A phenylalanine on a helix of the target, the heme ABC exporter ATP-binding protein CcmA from Hyphomicrobiales, is the landmark of this site: side chains from the first and third helices of an 81-residue minibinder gather around it. Nothing here is measured, since every structure is predicted and every effect reflects how a model rates the predicted interface.

Target sequence: MKLSINGLSFSYEDKIIFDGLSLNLSSEKISVLIGQNGVGKSTLLRIIAGLEEQDKGKITLSNNSNEQILIRGNISYLGHKLALKENLSVHENINFWEKFYNCVITDNHHKELAIDKLLNRKIRDLSQGQKKKVALLRILMSNKKIWLLDEPLSNLDEQAANYFKNTFMSKVSDHKLILITSHTKLNMKNESSIYIGEDA

Starting binder sequence: LNPNAEDLDPYEAVFQKLSEELEKHGELTDEIIARVFKKFFSIQPKDASKEDLLNNKIHFLLIVYWYSPEKITEELIKKYL

Structure prediction before any mutation:
Amino acid sequence: MKLSINGLSFSYEDKIIFDGLSLNLSSEKISVLIGQNGVGKSTLLRIIAGLEEQDKGKITLSNNSNEQILIRGNISYLGHKLALKENLSVHENINFWEKFYNCVITDNHHKELAIDKLLNRKIRDLSQGQKKKVALLRILMSNKKIWLLDEPLSNLDEQAANYFKNTFMSKVSDHKLILITSHTKLNMKNESSIYIGEDA
Amino acid sequence: LNPNAEDLDPYEAVFQKLSEELEKHGELTDEIIARVFKKFFSIQPKDASKEDLLNNKIHFLLIVYWYSPEKITEELIKKYL
Repeated sequence: MKLSINGLSFSYEDKIIFDGLSLNLSSEKISVLIGQNGVGKSTLLRIIAGLEEQDKGKITLSNNSNEQILIRGNISYLGHKLALKENLSVHENINFWEKFYNCVITDNHHKELAIDKLLNRKIRDLSQGQKKKVALLRILMSNKKIWLLDEPLSNLDEQAANYFKNTFMSKVSDHKLILITSHTKLNMKNESSIYIGEDA
Repeated sequence: LNPNAEDLDPYEAVFQKLSEELEKHGELTDEIIARVFKKFFSIQPKDASKEDLLNNKIHFLLIVYWYSPEKITEELIKKYL
């Protein structure tokens, strides 16, 4: 799969965020969008996800035969809002998503991420990294063709970060198109770095 | 069930959008719900079945329920289903 961005322009309240941005993303590598906060990393993910509309330009998804595929409905999205119910326990959040996506998360995921010890805790009582671990399980459940992940590894402990890096690499082998935002390189085997802003 | 219908749903974006609207406004009003539905579900894939369209509407209401269970009334259900 290939995602092509051609001549993308977007402004917010008279601030130009993109002015003719062109990028090509492939499912053969993990694309990492690198830059400082405020340069438009999250905005690009939101535009691809259909949460924002570009002013100009075209975004297309194609298969290996160059046939266009709908982007709509093929997206697993992790944004700044983690889509967690703050007043519910970790278990109650996971149970809702398992029913919603008709899947079951295995105990191995819970143990590798140390979520098994958090199941009865309310989301509001978790650290940022613990909340992000729970939200990333939703991405595994939705398991769409395109993964748009905004700073997915920030605030994670080393074990959790390595677990998800390995997961992302395995999903590239399963032909997922993965776009991740980060402040720095993530040092994954199949990482393709894309710098955005003046001096990323 | 048609597995292609599940691949055509915008649910991840709808989860994000309703969460943002709820935080910004403190509640999901009927106007907000209608606007989000129109944005993401007013145009359906050309090959979507009646069952696929119904499943999309049910899932939309489940996302509304997730954020604002008090909004799920008989009136709202009739409006969207």

That phenylalanine is Phe100, and the binder meets it with Tyr11, Phe15, His59, Leu62 and Ile63. The binder's first helix also runs past the target's Leu51 and several basic residues, while its third helix reaches toward Leu88 and Phe96. Each trial is compared with the parent, meaning the best design up to that point.

Trial 1 makes two replacements in binder loops, D9N and I43K. Asp9 forms a salt bridge with the target's Lys144, and Ile43 hydrogen-bonds through its backbone to the target's Arg72. The variant scores above the starting design and becomes the parent, carrying both replacements forward. Asn9 gives up the salt bridge and only grazes the target's Gly73, while Lys43 keeps the backbone bond, which needs no particular side chain. Elsewhere, binder Phe15 gains contact with target Ala83, and binder Glu12 loses contact with target Ser142. These shifts do not clearly explain the gain, and neither replacement can take sole credit.

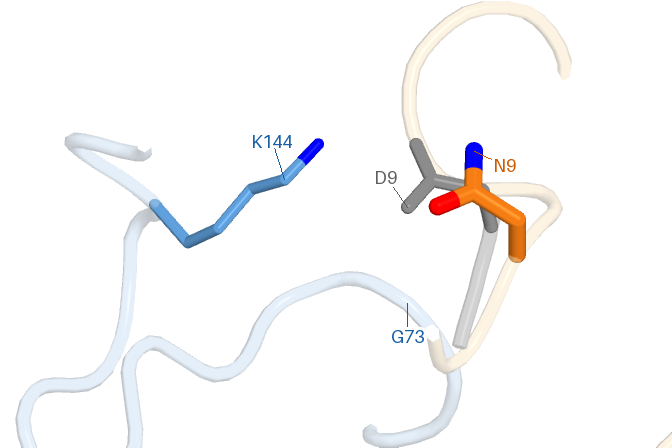
D9N is shown with the old side chain in gray, the new one in orange, and the target's Gly73 and Lys144 in blue. Throughout, dashed lines are the polar contacts of just the one model drawn; the text counts only contacts that most of the models share.

Trial 2 combines E12N in the first helix with W66K in the third. Glu12 lies against the target's Ser76 and Tyr77, hydrogen-bonds to Tyr101 and the Tyr77 backbone, and pairs with Arg138. Trp66 rests against the target's Lys85, Leu88, Asn93 and Phe96, with hydrogen bonds to Lys85 and the Ala83 backbone. This design ranks far worse than the parent. The model cannot place it reliably, so its new contacts are unknown. Removing the charge opposite Arg138 and putting lysine on a largely nonpolar patch are both plausible causes.

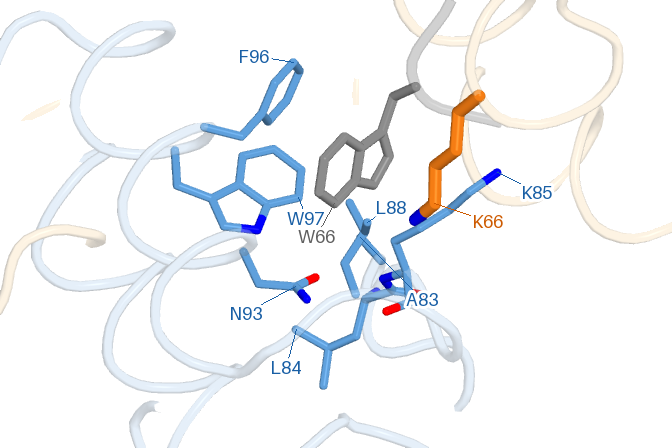
W66K, laid onto the parent's pose, appears among target residues including Lys85, Leu88, Asn93 and Phe96.

In trial 3, E20L replaces a first-helix glutamate that pairs with the target's Arg46, and Y67L replaces a third-helix tyrosine whose backbone bonds to the target's Lys85. Together they are expected to hurt badly, and no dependable binding arrangement emerges. Leucine cannot form a salt bridge, which makes position 20 a reasonable suspect, although losing the tyrosine ring may also matter.

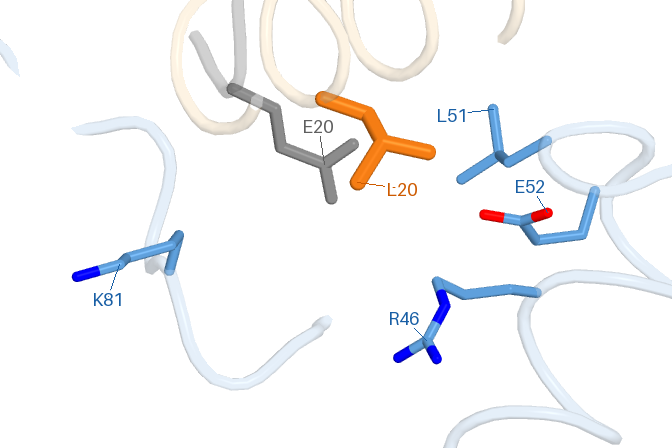
E20L is shown with the target's Arg46, Leu51, Glu52 and Lys81.

Trial 4 pairs D7N with W66P. In the parent, the loop residue Asp7 touches and hydrogen-bonds to the target's Asn74 and forms a salt bridge with Lys145, while Trp66 covers the target patch around Leu88 and Phe96. The variant scores far below the parent, and its placement is uncertain. Proline lacks both a broad aromatic face and the backbone NH used in helical hydrogen bonding, so it may harm packing and local shape. The lost charge at position 7 could add to the cost.

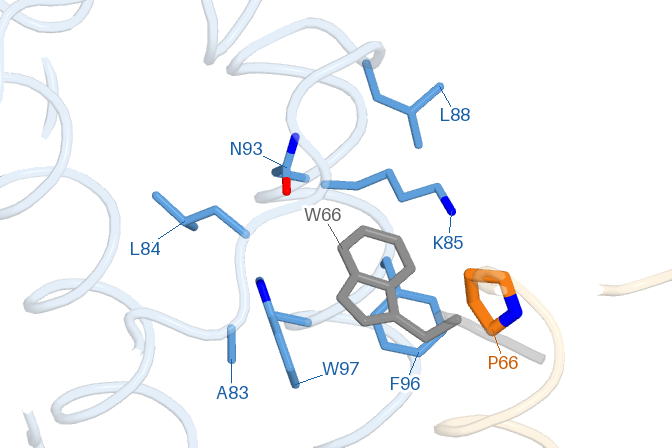
W66P is overlaid on the parent's pose beside the target's Lys85, Leu88, Phe96 and their neighbors.

Trial 5 tests L62V, shortening a third-helix side chain that leans on the target's Phe100. The ranking is about the same, and the parent stays. Val62 still reaches Phe100 and also touches Phe96, while several contacts around the target's Ala83 rearrange. A smaller nonpolar residue apparently does much the same job here.

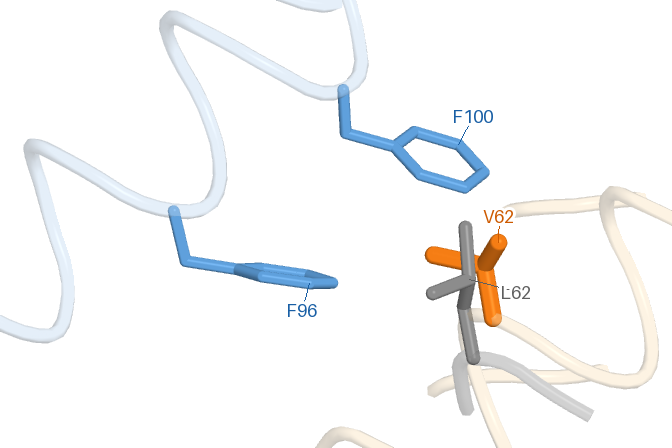
L62V is shown next to the target's Phe96 and Phe100.

Trial 6 makes the single replacement E20R, at the glutamate that pairs with the target's Arg46. It ranks far worse, with no trustworthy placement of the binder. The likely reason is that an attraction has become a repulsion between arginines. With no second replacement involved, this result shows that position 20 is sensitive in its own right.

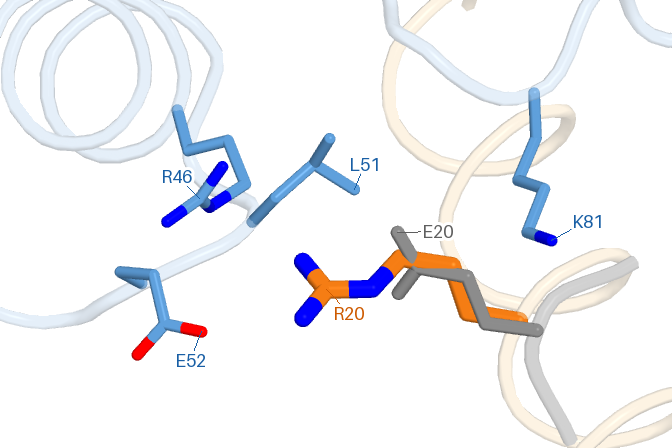
E20R appears with the target's Arg46, Leu51, Glu52 and Lys81.

In trial 7, E6D shortens a binder loop residue that only brushes the target's Lys144. The variant scores about level with the parent and is not carried forward. Asp6 makes glancing contact with the target's Gly73 and Lys144, and binder Glu12 regains its contact with Ser142. Keeping the same charge at the rim of the interface probably leaves little to gain or lose.

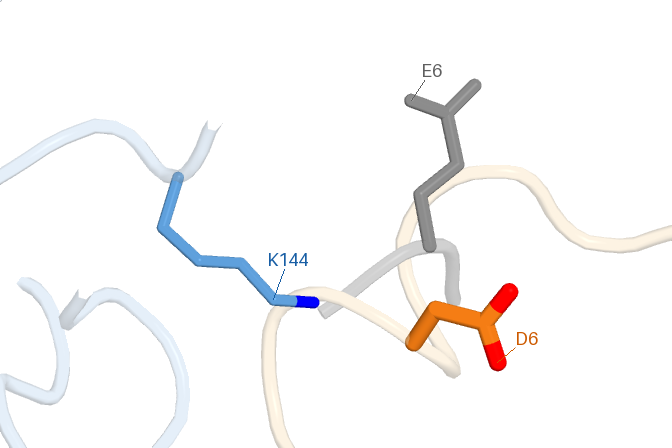
E6D is shown near the target's Lys144, with the parent laid onto the new pose.

Trial 8 introduces P69Y in the loop after the third helix, where Pro69 lightly touches the target's Lys85. The replacement is expected to hurt greatly, and the model finds no convincing way to seat the binder. So faint a contact does not explain the drop. Proline may hold the loop in shape, or tyrosine may be too bulky for the space.

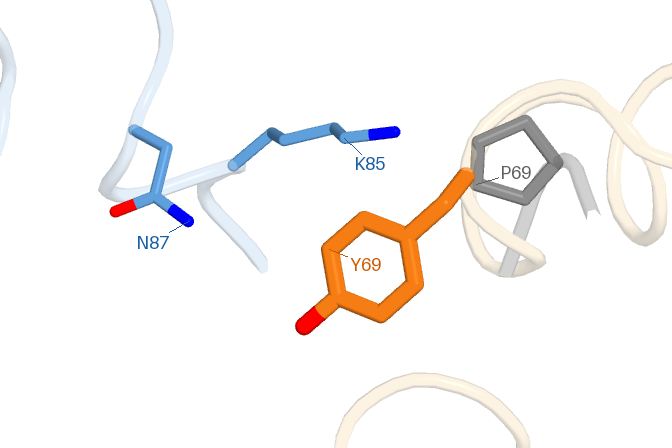
P69Y is shown beside the target's Lys85 and Asn87.

Trial 9, E12K, reverses the charge of the glutamate that bonds to the target's Arg138, Tyr101 and Tyr77 backbone. It scores below the parent. The binder adopts a different pose, with Lys12 against the target's Glu53. Lysine cannot accept hydrogen bonds as a carboxylate does and would be repelled by Arg138, which probably disfavors the original arrangement.

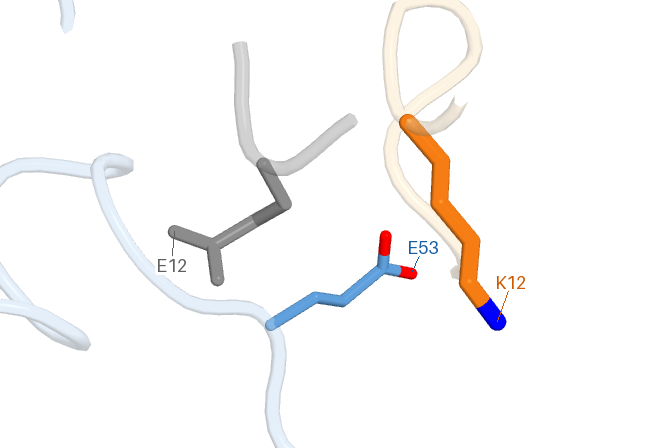
E12K appears near the target's Glu53, with the parent laid onto the new pose.

Trial 10 uses E12V to put a small nonpolar residue in place of the same glutamate, opposite the target's Arg138 and Tyr101. This variant ranks far worse and cannot be positioned with confidence. Valine offers neither charge nor side-chain hydrogen bonds, which suggests that losing the glutamate's polar network is costly even without added repulsion.

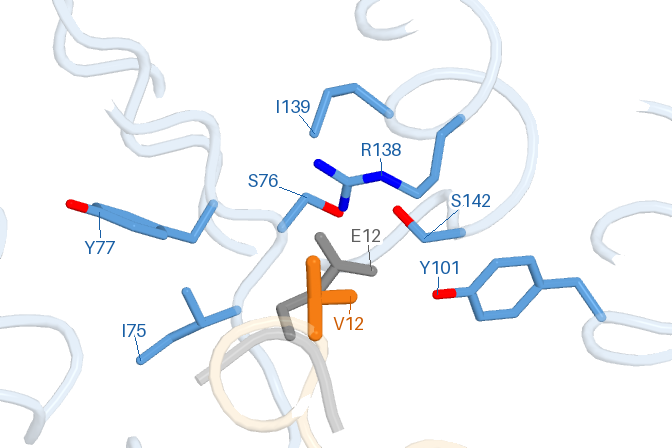
E12V is shown among target residues including Ser76, Tyr77, Tyr101 and Arg138.

Trial 11 combines D7V with F40E. Asp7 engages the target's Asn74 and Lys145, and Phe40, in the second helix, bonds through its backbone to the target's Arg72. The pair is expected to hurt. Glu40 forms a salt bridge with Arg72, but Val7 has no lasting contact with the target. Binder Glu12 also loses its packing against Tyr77, and Trp66 its bond to the Ala83 backbone. The new salt bridge seems not to repay these losses, though the two replacements cannot be judged separately.

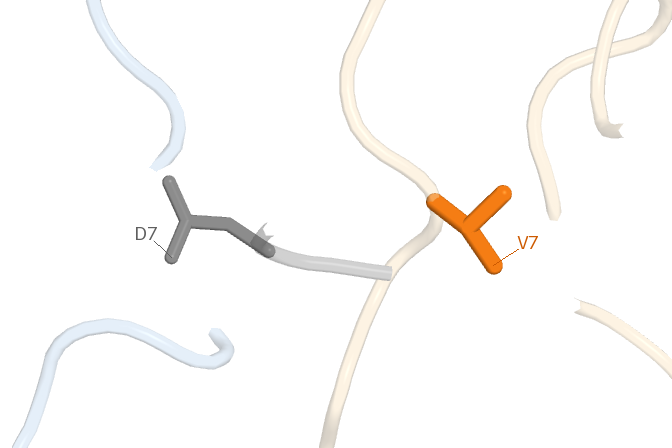
D7V is shown with the parent laid onto the new pose and no target residue close enough to draw.

Trial 12 changes two first-helix residues, with E12Q and F15Y. Glu12 holds its network around the target's Arg138, and Phe15 sits against the target's Ala83, Phe96 and Phe100. The result ranks worse than the parent. The binder docks differently: Gln12 touches the target's Glu53 and hydrogen-bonds to Gln54, while Tyr15 lies against Leu51 and Glu52 and hydrogen-bonds to both. Glutamine keeps glutamate's shape without its charge, so the outcome fits a need for an acid at position 12, but the added hydroxyl at position 15 may contribute.

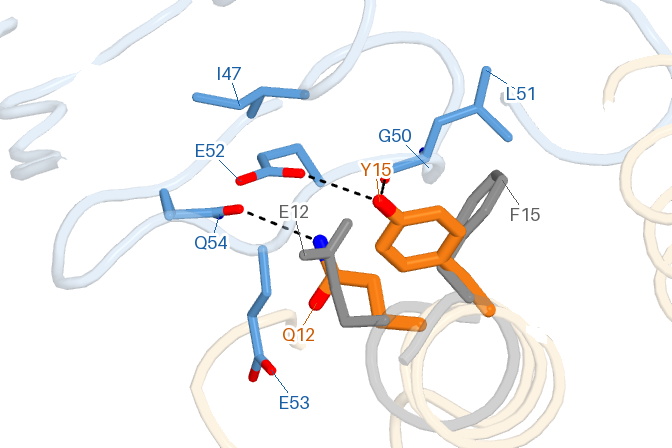
E12Q and F15Y appear with target residues including Leu51, Glu52, Glu53 and Gln54, with the parent laid onto the new pose.

Trial 13 makes A13Q and E23Y, also in the first helix. Ala13 touches the target's Leu51, and Glu23 lies along the target's Lys81 in a salt bridge. The design scores far below the parent and yields no reliable pose. Glutamine may crowd a space suited to alanine, and tyrosine cannot supply the negative charge opposite Lys81. Either could be responsible.

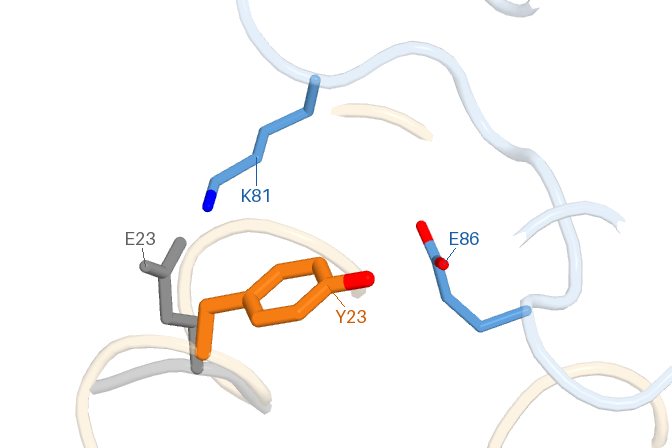
E23Y, laid onto the parent's pose, is shown with the target's Lys81 and Glu86.

In trial 14, E20K and E23Q replace the glutamates paired with the target's Arg46 and Lys81. The combination is expected to hurt severely, and where the binder would sit is unclear. One acid becomes basic and the other neutral, so this stretch of helix presumably no longer complements the positive surface facing it.

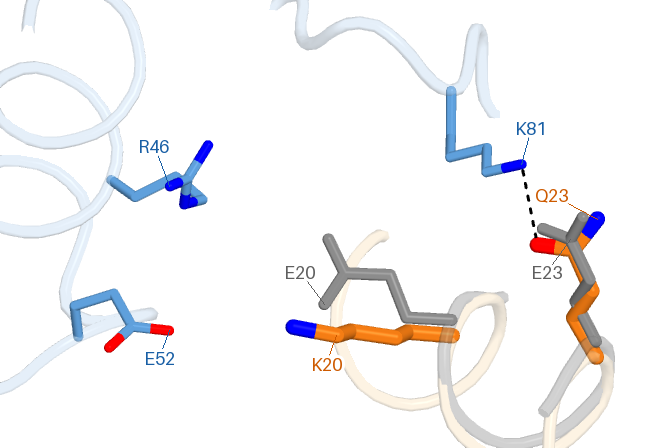
E20K and E23Q are shown with the target's Arg46, Glu52 and Lys81.

Trial 15 tests E23A alone, replacing the partner of the target's Lys81. It ranks far worse. Ala23 scarcely reaches Lys81, binder Ser19 loses contact with that lysine, and binder Phe15 loses contact with target Ala83. This isolates position 23 and suggests that a long acidic side chain there helps seat the neighboring part of the helix.

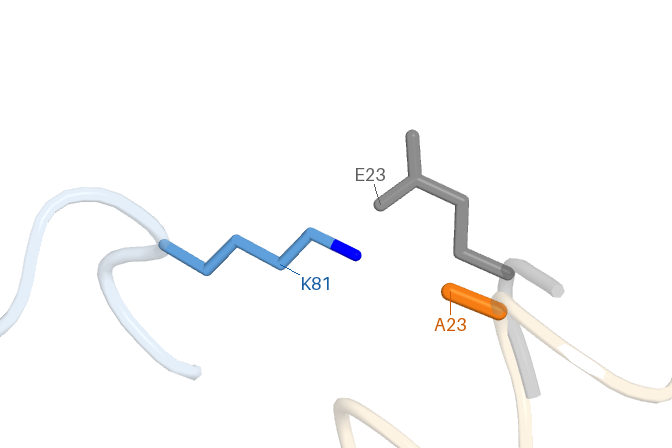
E23A is shown beside the target's Lys81.

Trial 16, W66F, replaces the tryptophan that lies against the target's Lys85, Leu88, Asn93 and Phe96 and hydrogen-bonds to Ala83 and Lys85. The variant scores far above the parent and takes its place. Phe66 loses the hydrogen bonds but keeps the packing partners and adds the target's Trp97. The first helix adjusts too: its Phe15 gains contact with Tyr101, Ser19 with Ala83 and Glu12 with Ser142, while some packing against the target's Tyr77, Lys81 and Ala83 is lost. The smaller ring probably fits this patch more snugly while preserving an aromatic face, which neither lysine nor proline provides.

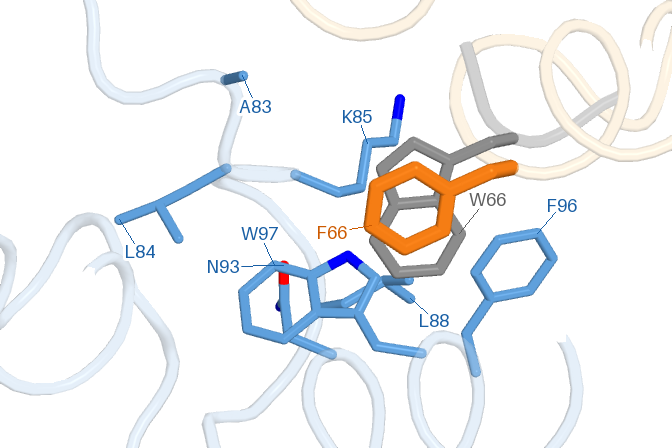
W66F is shown among target residues including Lys85, Leu88, Asn93, Phe96 and Trp97.

The best design overall carries D9N, I43K and W66F. It ranks far better than the start, and its interface is predicted with confidence.

Final binder sequence: LNPNAEDLNPYEAVFQKLSEELEKHGELTDEIIARVFKKFFSKQPKDASKEDLLNNKIHFLLIVYFYSPEKITEELIKKYL

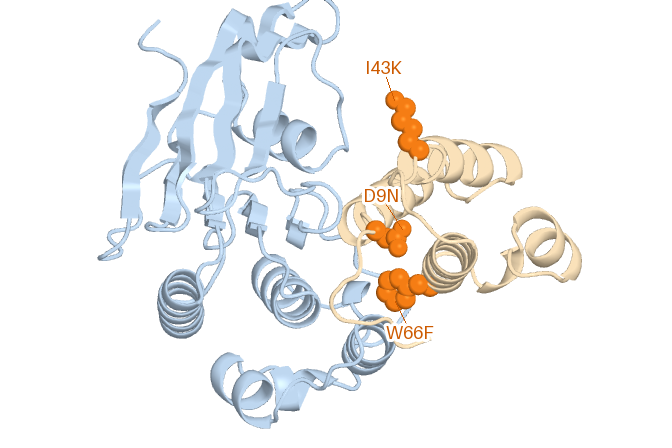
The whole final complex is shown with the target in pale blue, the binder in pale orange, and the side chains that differ from the start as orange spheres.

The predictions favor a binder that combines nonpolar packing with well-placed acids. Binder Tyr11, Phe15, His59, Leu62 and Ile63 surround the target's Phe100, with valine serving about as well as leucine at position 62. At position 66, phenylalanine is strongly preferred to tryptophan against the target's Leu88, Phe96 and Trp97. Along the first helix, glutamate is favored at position 12 for the target's Arg138 and Tyr101, at position 20 for Arg46, and at position 23 for Lys81. The rim allows some freedom: either acid suits position 6, and Asn9 with Lys43 is favored as a pair.

The clearest things to avoid, for predicted binding, are neutralizing or reversing those first-helix acids and putting tyrosine in place of Pro69. Lysine or proline at position 66 and the loss of Asp7 also look unfavorable, though that evidence comes only from paired replacements.